The target was a sugar ABC transporter permease from Cyanophyceae, possibly a single domain of it.

Target sequence: MTNETTIQFTFGLDNLELEDDERQKFAQRLLPELRSLDEVIRADRAENLDPEAGSKGFATLVGLLQAEVGFKSIKAFVGFLGDRLADKPVKVKVKVGDKEAEIEAKSRQELAELEKIALNLIAAMGGGSGV

Starting binder sequence: ESEEERRRREEENIDEFIDAFAEFEREWAEYQRQNPGSTVSRLDYLAAFLRNHGLTHLLQYLPQ

Structure prediction before any mutation:
Amino acid sequence: MTNETTIQFTFGLDNLELEDDERQKFAQRLLPELRSLDEVIRADRAENLDPEAGSKGFATLVGLLQAEVGFKSIKAFVGFLGDRLADKPVKVKVKVGDKEAEIEAKSRQELAELEKIALNLIAAMGGGSGV
Amino acid sequence: ESEEERRRREEENIDEFIDAFAEFEREWAEYQRQNPGSTVSRLDYLAAFLRNHGLTHLLQYLPQ
């Protein structure tokens, strides 16, 4: 039994020049890769896990994916995102408990900021400031 | 300091934080079991934990 803190990442391509079909195909190809990672506890299309996740903040994006990742796996997961999404505009939402943050990233370096964001949210979770 | 050197230092800090946080969670859980009436916040405990372990350079990752 593990009570390890987990992080929820919701993400997709944010390049308005791509057609919806291209976004959907990219997500369809990427989802099996996500599910094959030992670092990912579970992954699915965002509308399957959270029907309202795609209607706000990401309402115009198609092909959103959601992954649940343990805190010990943050670096490996962000590295995976960098490998697949480097040099592409992406939007990512990070959620830990009731805390969340969003970023837009266009490079591996900007995606790497997700690590610090996740650590910040993990430190804040459980009512450090909200209890 | 080059951008690459800064990035490497940050990677080391992230690794160090992840390892420290795992230990912190175990200590915090034990502290709470032994002190159920305590008003010490989780965040304050974490900050003190980092200081007591000589990890003050990791305080930058705590919420402000």

All structures and effects on binding were computed rather than measured.

## Design 1: H53R

Binder H53, in helix 2, had no persistent target contact. Our model estimated that H53R boosted binding, and this design became the reference. R53 also made no lasting contact. Binder F17 gained a contact with target I122, but any benefit from the arginine was presumably indirect.

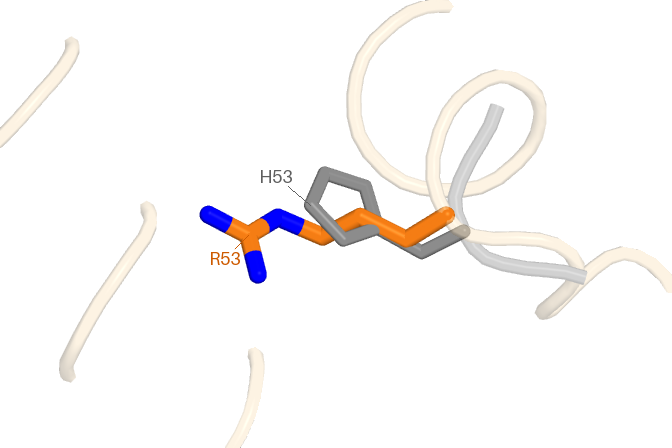
H53R, with the old side chain gray and the new one orange; target residues, blue in the close-ups, are too distant to appear here. The close-ups each come from a single predicted structure, whose polar contacts are dashed; the text follows the consensus of the predictions, so the two can differ.

## Design 2: F17Y

Binder F17, in helix 1, lay against target L119 and I122. With F17Y, predicted engagement was greatly enhanced, and the replacement was carried forward. Y17 kept both contacts and hydrogen-bonded to the L119 backbone. Its hydroxyl probably added a polar anchor while the ring still covered the hydrophobic patch.

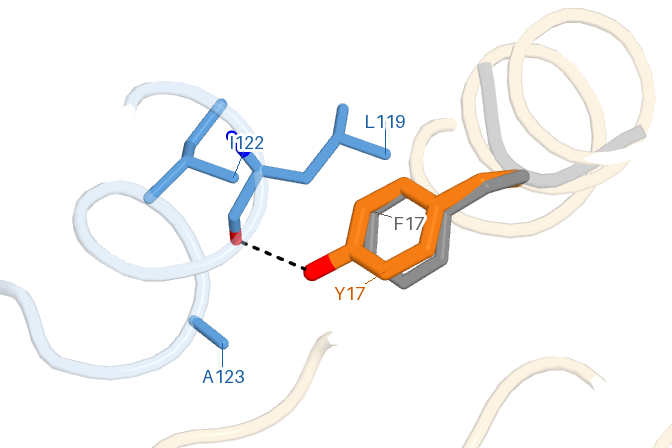
F17Y with target L119, I122 and A123.

## Design 3: R42Y

Binder R42, in helix 2, hydrogen-bonded to the backbone of target I122, A123 and M125. R42Y left the modelled hold much looser than that of the reference, which was kept. Y42 retained only the I122 bond and rested against target A123 and G126. One hydroxyl probably could not replace arginine's several donors at this helix end, where backbone carbonyls tend to be exposed.

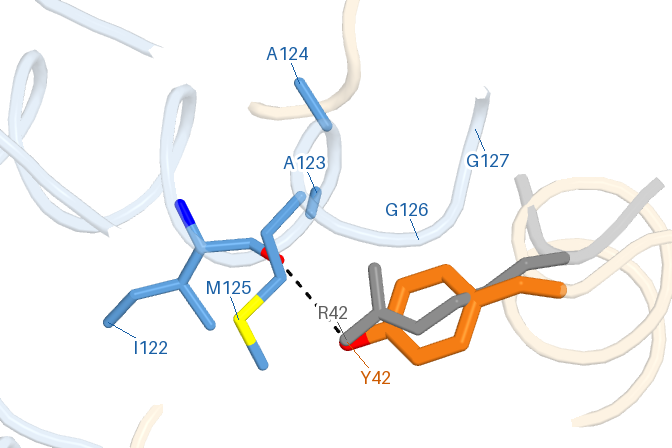
R42Y with target residues I122 through G127.

## Design 4: L43Q

Binder L43, in helix 2, contacted target A123. L43Q was predicted to make little difference to binding and was not adopted. Q43 only grazed target A123, A124 and G127, and binder I14 lost contact with target L119. The leucine's contact therefore seemed dispensable.

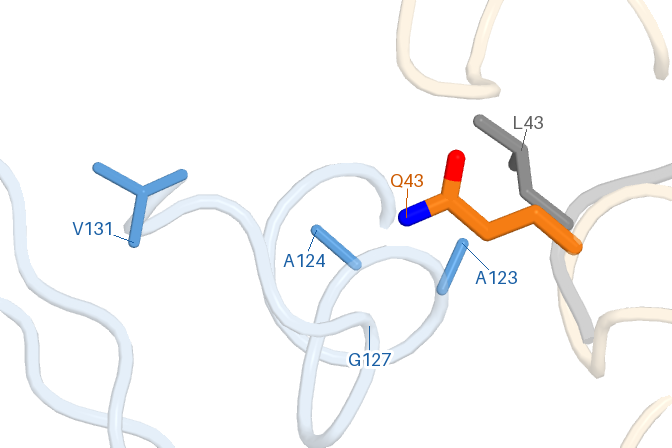
L43Q with target A123, A124, G127 and V131.

## Design 5: R42E

Binder R42, with its bonds to the backbone of target I122, A123 and M125, was next replaced by glutamate. This design was predicted to underperform the reference by a wide margin and was set aside. It could not be placed reliably on the target. A carboxylate cannot donate hydrogen bonds to carbonyls and may repel them, so, as with tyrosine, lost donors were a likely cause.

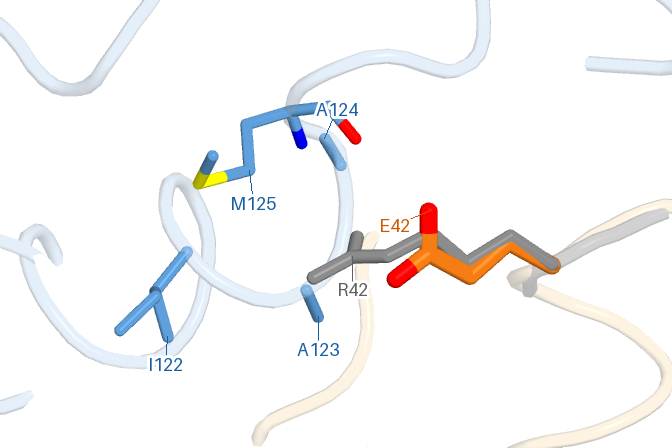
R42E laid onto the reference pose, with target I122, A123, A124 and M125.

## Design 6: A22T

Binder A22, in helix 1, lightly brushed target F71. Against A22T, the reference remained the better predicted binder and was retained. T22 made only marginal contact with target F71 and K72, while binder E10 lost contact with target K116. Threonine's β-branched side chain may have suited the helix less well, though the contacts gave no clear explanation.

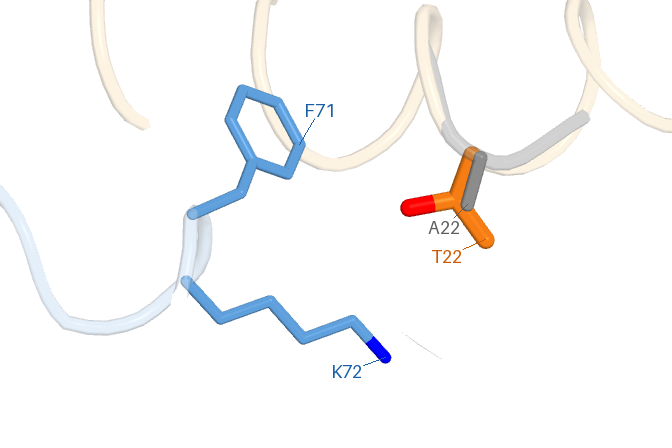
A22T with target F71 and K72.

## Design 7: Y17W

Binder Y17 touched target L119 and I122 and bonded to the L119 backbone. Our model estimated that Y17W diminished binding, so tyrosine stayed. W17 kept both nonpolar contacts but lacked the hydrogen bond. Together with the phenylalanine result, this suggested that the well-placed hydroxyl mattered more than ring size.

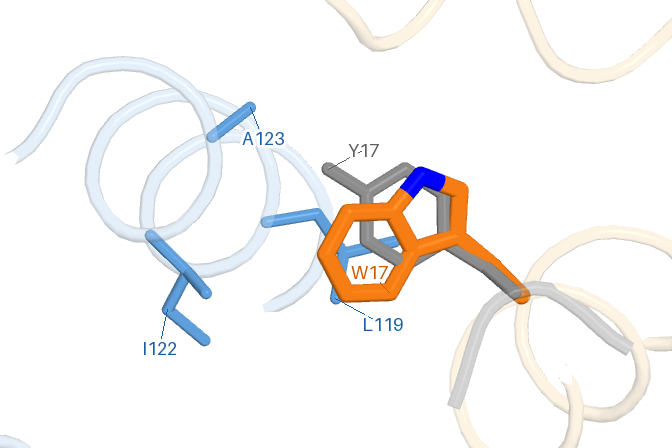
Y17W with target L119, I122 and A123.

## Design 8: F21L

Binder F21, in helix 1, sat against target F71 and I122. With F21L, predicted engagement was severely impaired, and the replacement was dropped. L21 reached the same residues, but the pose shifted. Binder Y17 and R42 lost their bonds to the backbone of target L119 and A123, respectively, and binder Y61 lost contact with L119. The larger, flat ring probably kept the surrounding interactions aligned.

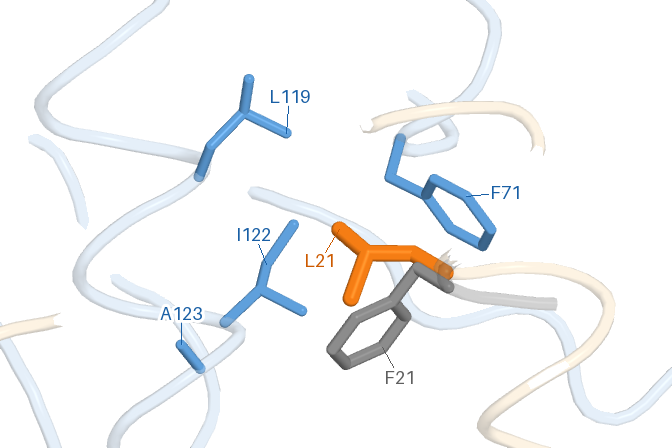
F21L with target F71, L119, I122 and A123.

## Design 9: L50F

Binder L50, in helix 2, had no lasting contact with the target. L50F tightened the modelled hold and joined H53R and F17Y in the reference. F50 likewise formed no stable target contact. Better packing within the binder was one possibility, but the interface did not explain the gain.

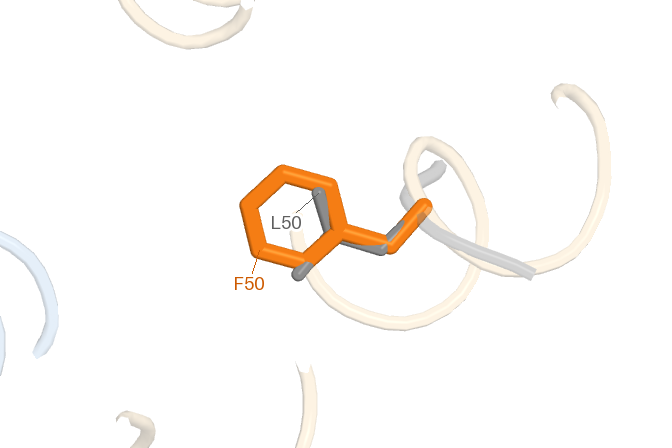
L50F, with no target residue near enough to be drawn.

## Design 10: P63K

Binder P63, in the C-terminal loop, nestled against target N120, A123 and A124. P63K was predicted to make the design bind much worse and was not kept. K63 made only a backbone hydrogen bond to N120. Binder E11 also lost its backbone bond to target K75, and binder I18 its contact with target I74. The compact, rigid proline probably fitted the alanine surface better than a flexible, charged chain.

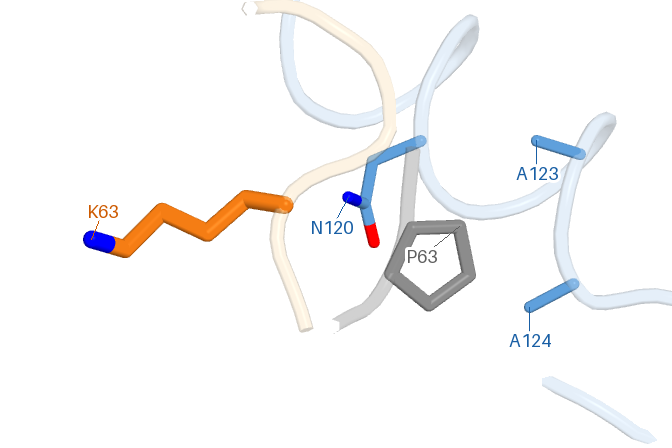
P63K with target N120, A123 and A124.

## Design 11: E10R

Binder E10, in helix 1, lay against target K116, with which it had formed a salt bridge in the starting design. With E10R, the design appeared in the model to fall far short of the reference, which stood. R10 contacted target A112 instead. Binder E11 lost its salt bridge and backbone bond to target K75, and binder I14 lost contact with target L119. A positive charge was probably unfavorable beside K116.

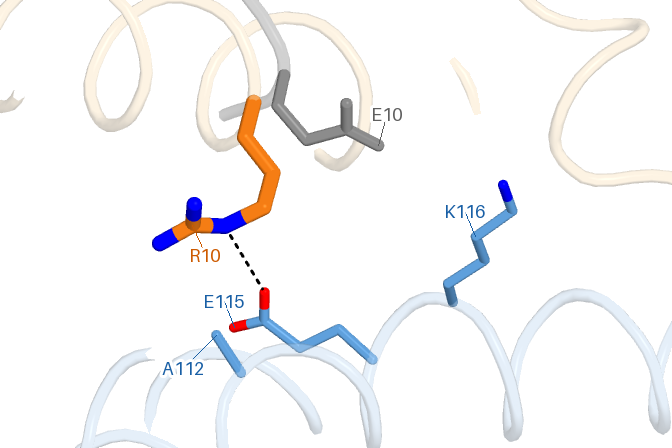
E10R with target A112, E115 and K116.

## Design 12: Y17S

In the current reference, binder Y17 contacted target F71 and L119 and bonded to the L119 backbone. Compared with Y17S, the reference was by far the better predicted binder and was kept. S17 touched only L119, without the bond. Binder F21 and A22 gained contacts, while binder E10, I18 and L43 each lost one. Serine was probably too short to cover the patch or bring its hydroxyl to the backbone.

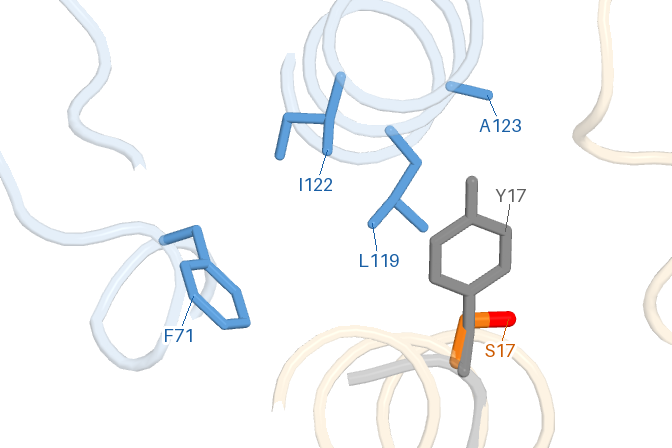
Y17S with target F71, L119, I122 and A123.

## Design 13: E25R

Binder E25, in helix 1, hydrogen-bonded to target T5. Our model estimated that E25R sharply diminished binding, and glutamate was retained. R25 bonded to the backbone of target N3 instead, while binder E10 lost contact with target K116 and binder E11 lost both links to target K75. Replacing an acceptor with a longer, positive donor may have disturbed the seating of helix 1.

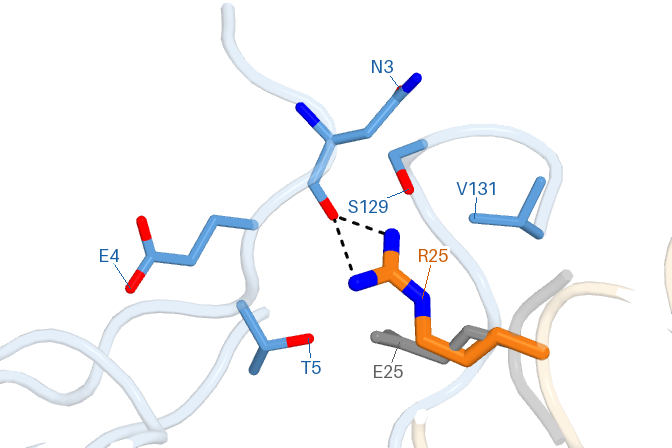
E25R with target N3, E4, T5, S129 and V131.

## Design 14: E10Q

Binder E10, which rested against target K116, was next replaced by neutral glutamine. Predicted engagement was impaired, though less than with arginine, and the reference was unchanged. Q10 kept the K116 contact and hydrogen-bonded to target E115, but binder E11 and I14 lost the same interactions as with E10R. The order of glutamate, glutamine and arginine suggested a preference for negative charge.

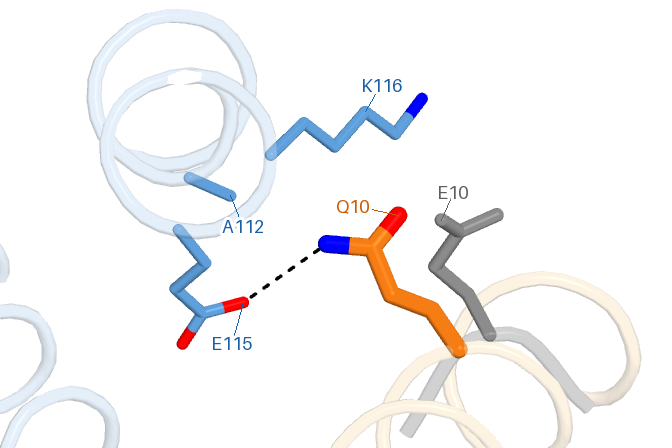
E10Q with target A112, E115 and K116.

## Design 15: Y61Q

Binder Y61, in helix 3, lay against target K116 and L119 and made a backbone hydrogen bond to target N120. Y61Q left the predicted hold much looser and was discarded. The model found no dependable binding arrangement. Glutamine probably could not replace the ring's broad contact with the leucine and the lysine's aliphatic stem.

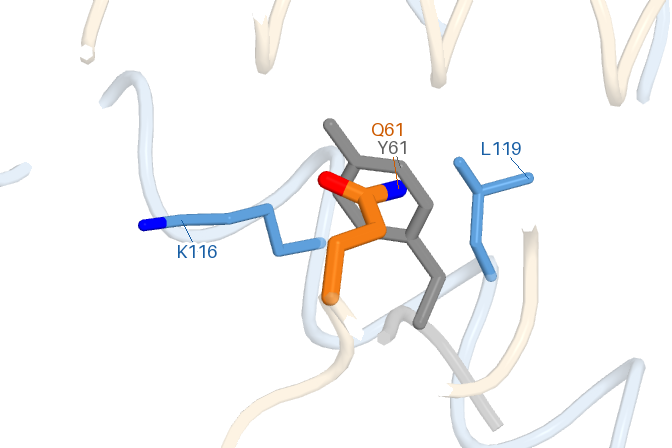
Y61Q with target K116 and L119.

## Design 16: L62R

Binder L62, in the C-terminal loop, only skimmed target N120 and A123. L62R was predicted to bind much worse and was not adopted. Its position on the target was uncertain. Such light contacts hardly explained the loss; leucine may have supported the binder's fold or positioned its neighbors Y61 and P63.

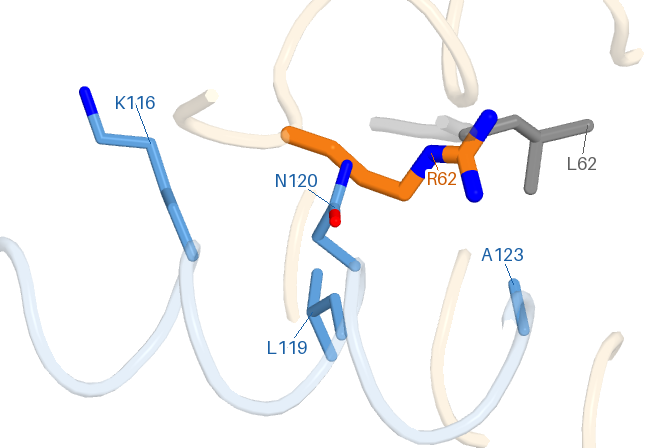
L62R laid onto the reference pose, with target K116, L119, N120 and A123.

## Final design and target preferences

The best design was design 9, carrying F17Y, L50F and H53R. It was predicted to bind far better than the starting binder, with a confidently modelled interface.

Final binder sequence: ESEEERRRREEENIDEYIDAFAEFEREWAEYQRQNPGSTVSRLDYLAAFFRNRGLTHLLQYLPQ

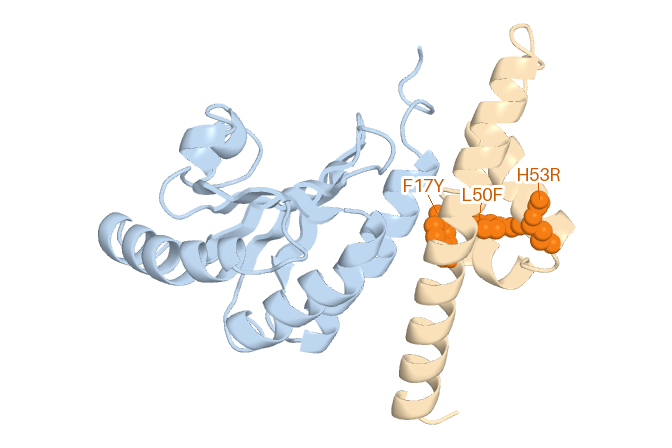
The final complex, with the target pale blue, the binder pale orange and the side chains that differ from the start as orange spheres.

The predictions favored aromatic cover for the hydrophobic surface of target F71, L119 and I122: phenylalanine at binder position 21, tyrosine at 61 and tyrosine at 17, where it also bonded to the L119 backbone. They favored arginine at binder 42 for the backbone of target I122, A123 and M125, proline at 63 against target A123 and A124, and glutamates at 10 and 25 facing target K116 and T5. Binder I14 and I18 supplied further nonpolar contact, and E11 and D15 formed salt bridges with target K75, although none of these four was varied.

Away from the interface, the predictions preferred binder F50 and R53, while peripheral position 43 tolerated glutamine. They argued against smaller side chains at 17, 21 and 61, tryptophan at 17, threonine at 22, lysine at 63, arginine at 62, and giving up the charges at 10, 25 and 42.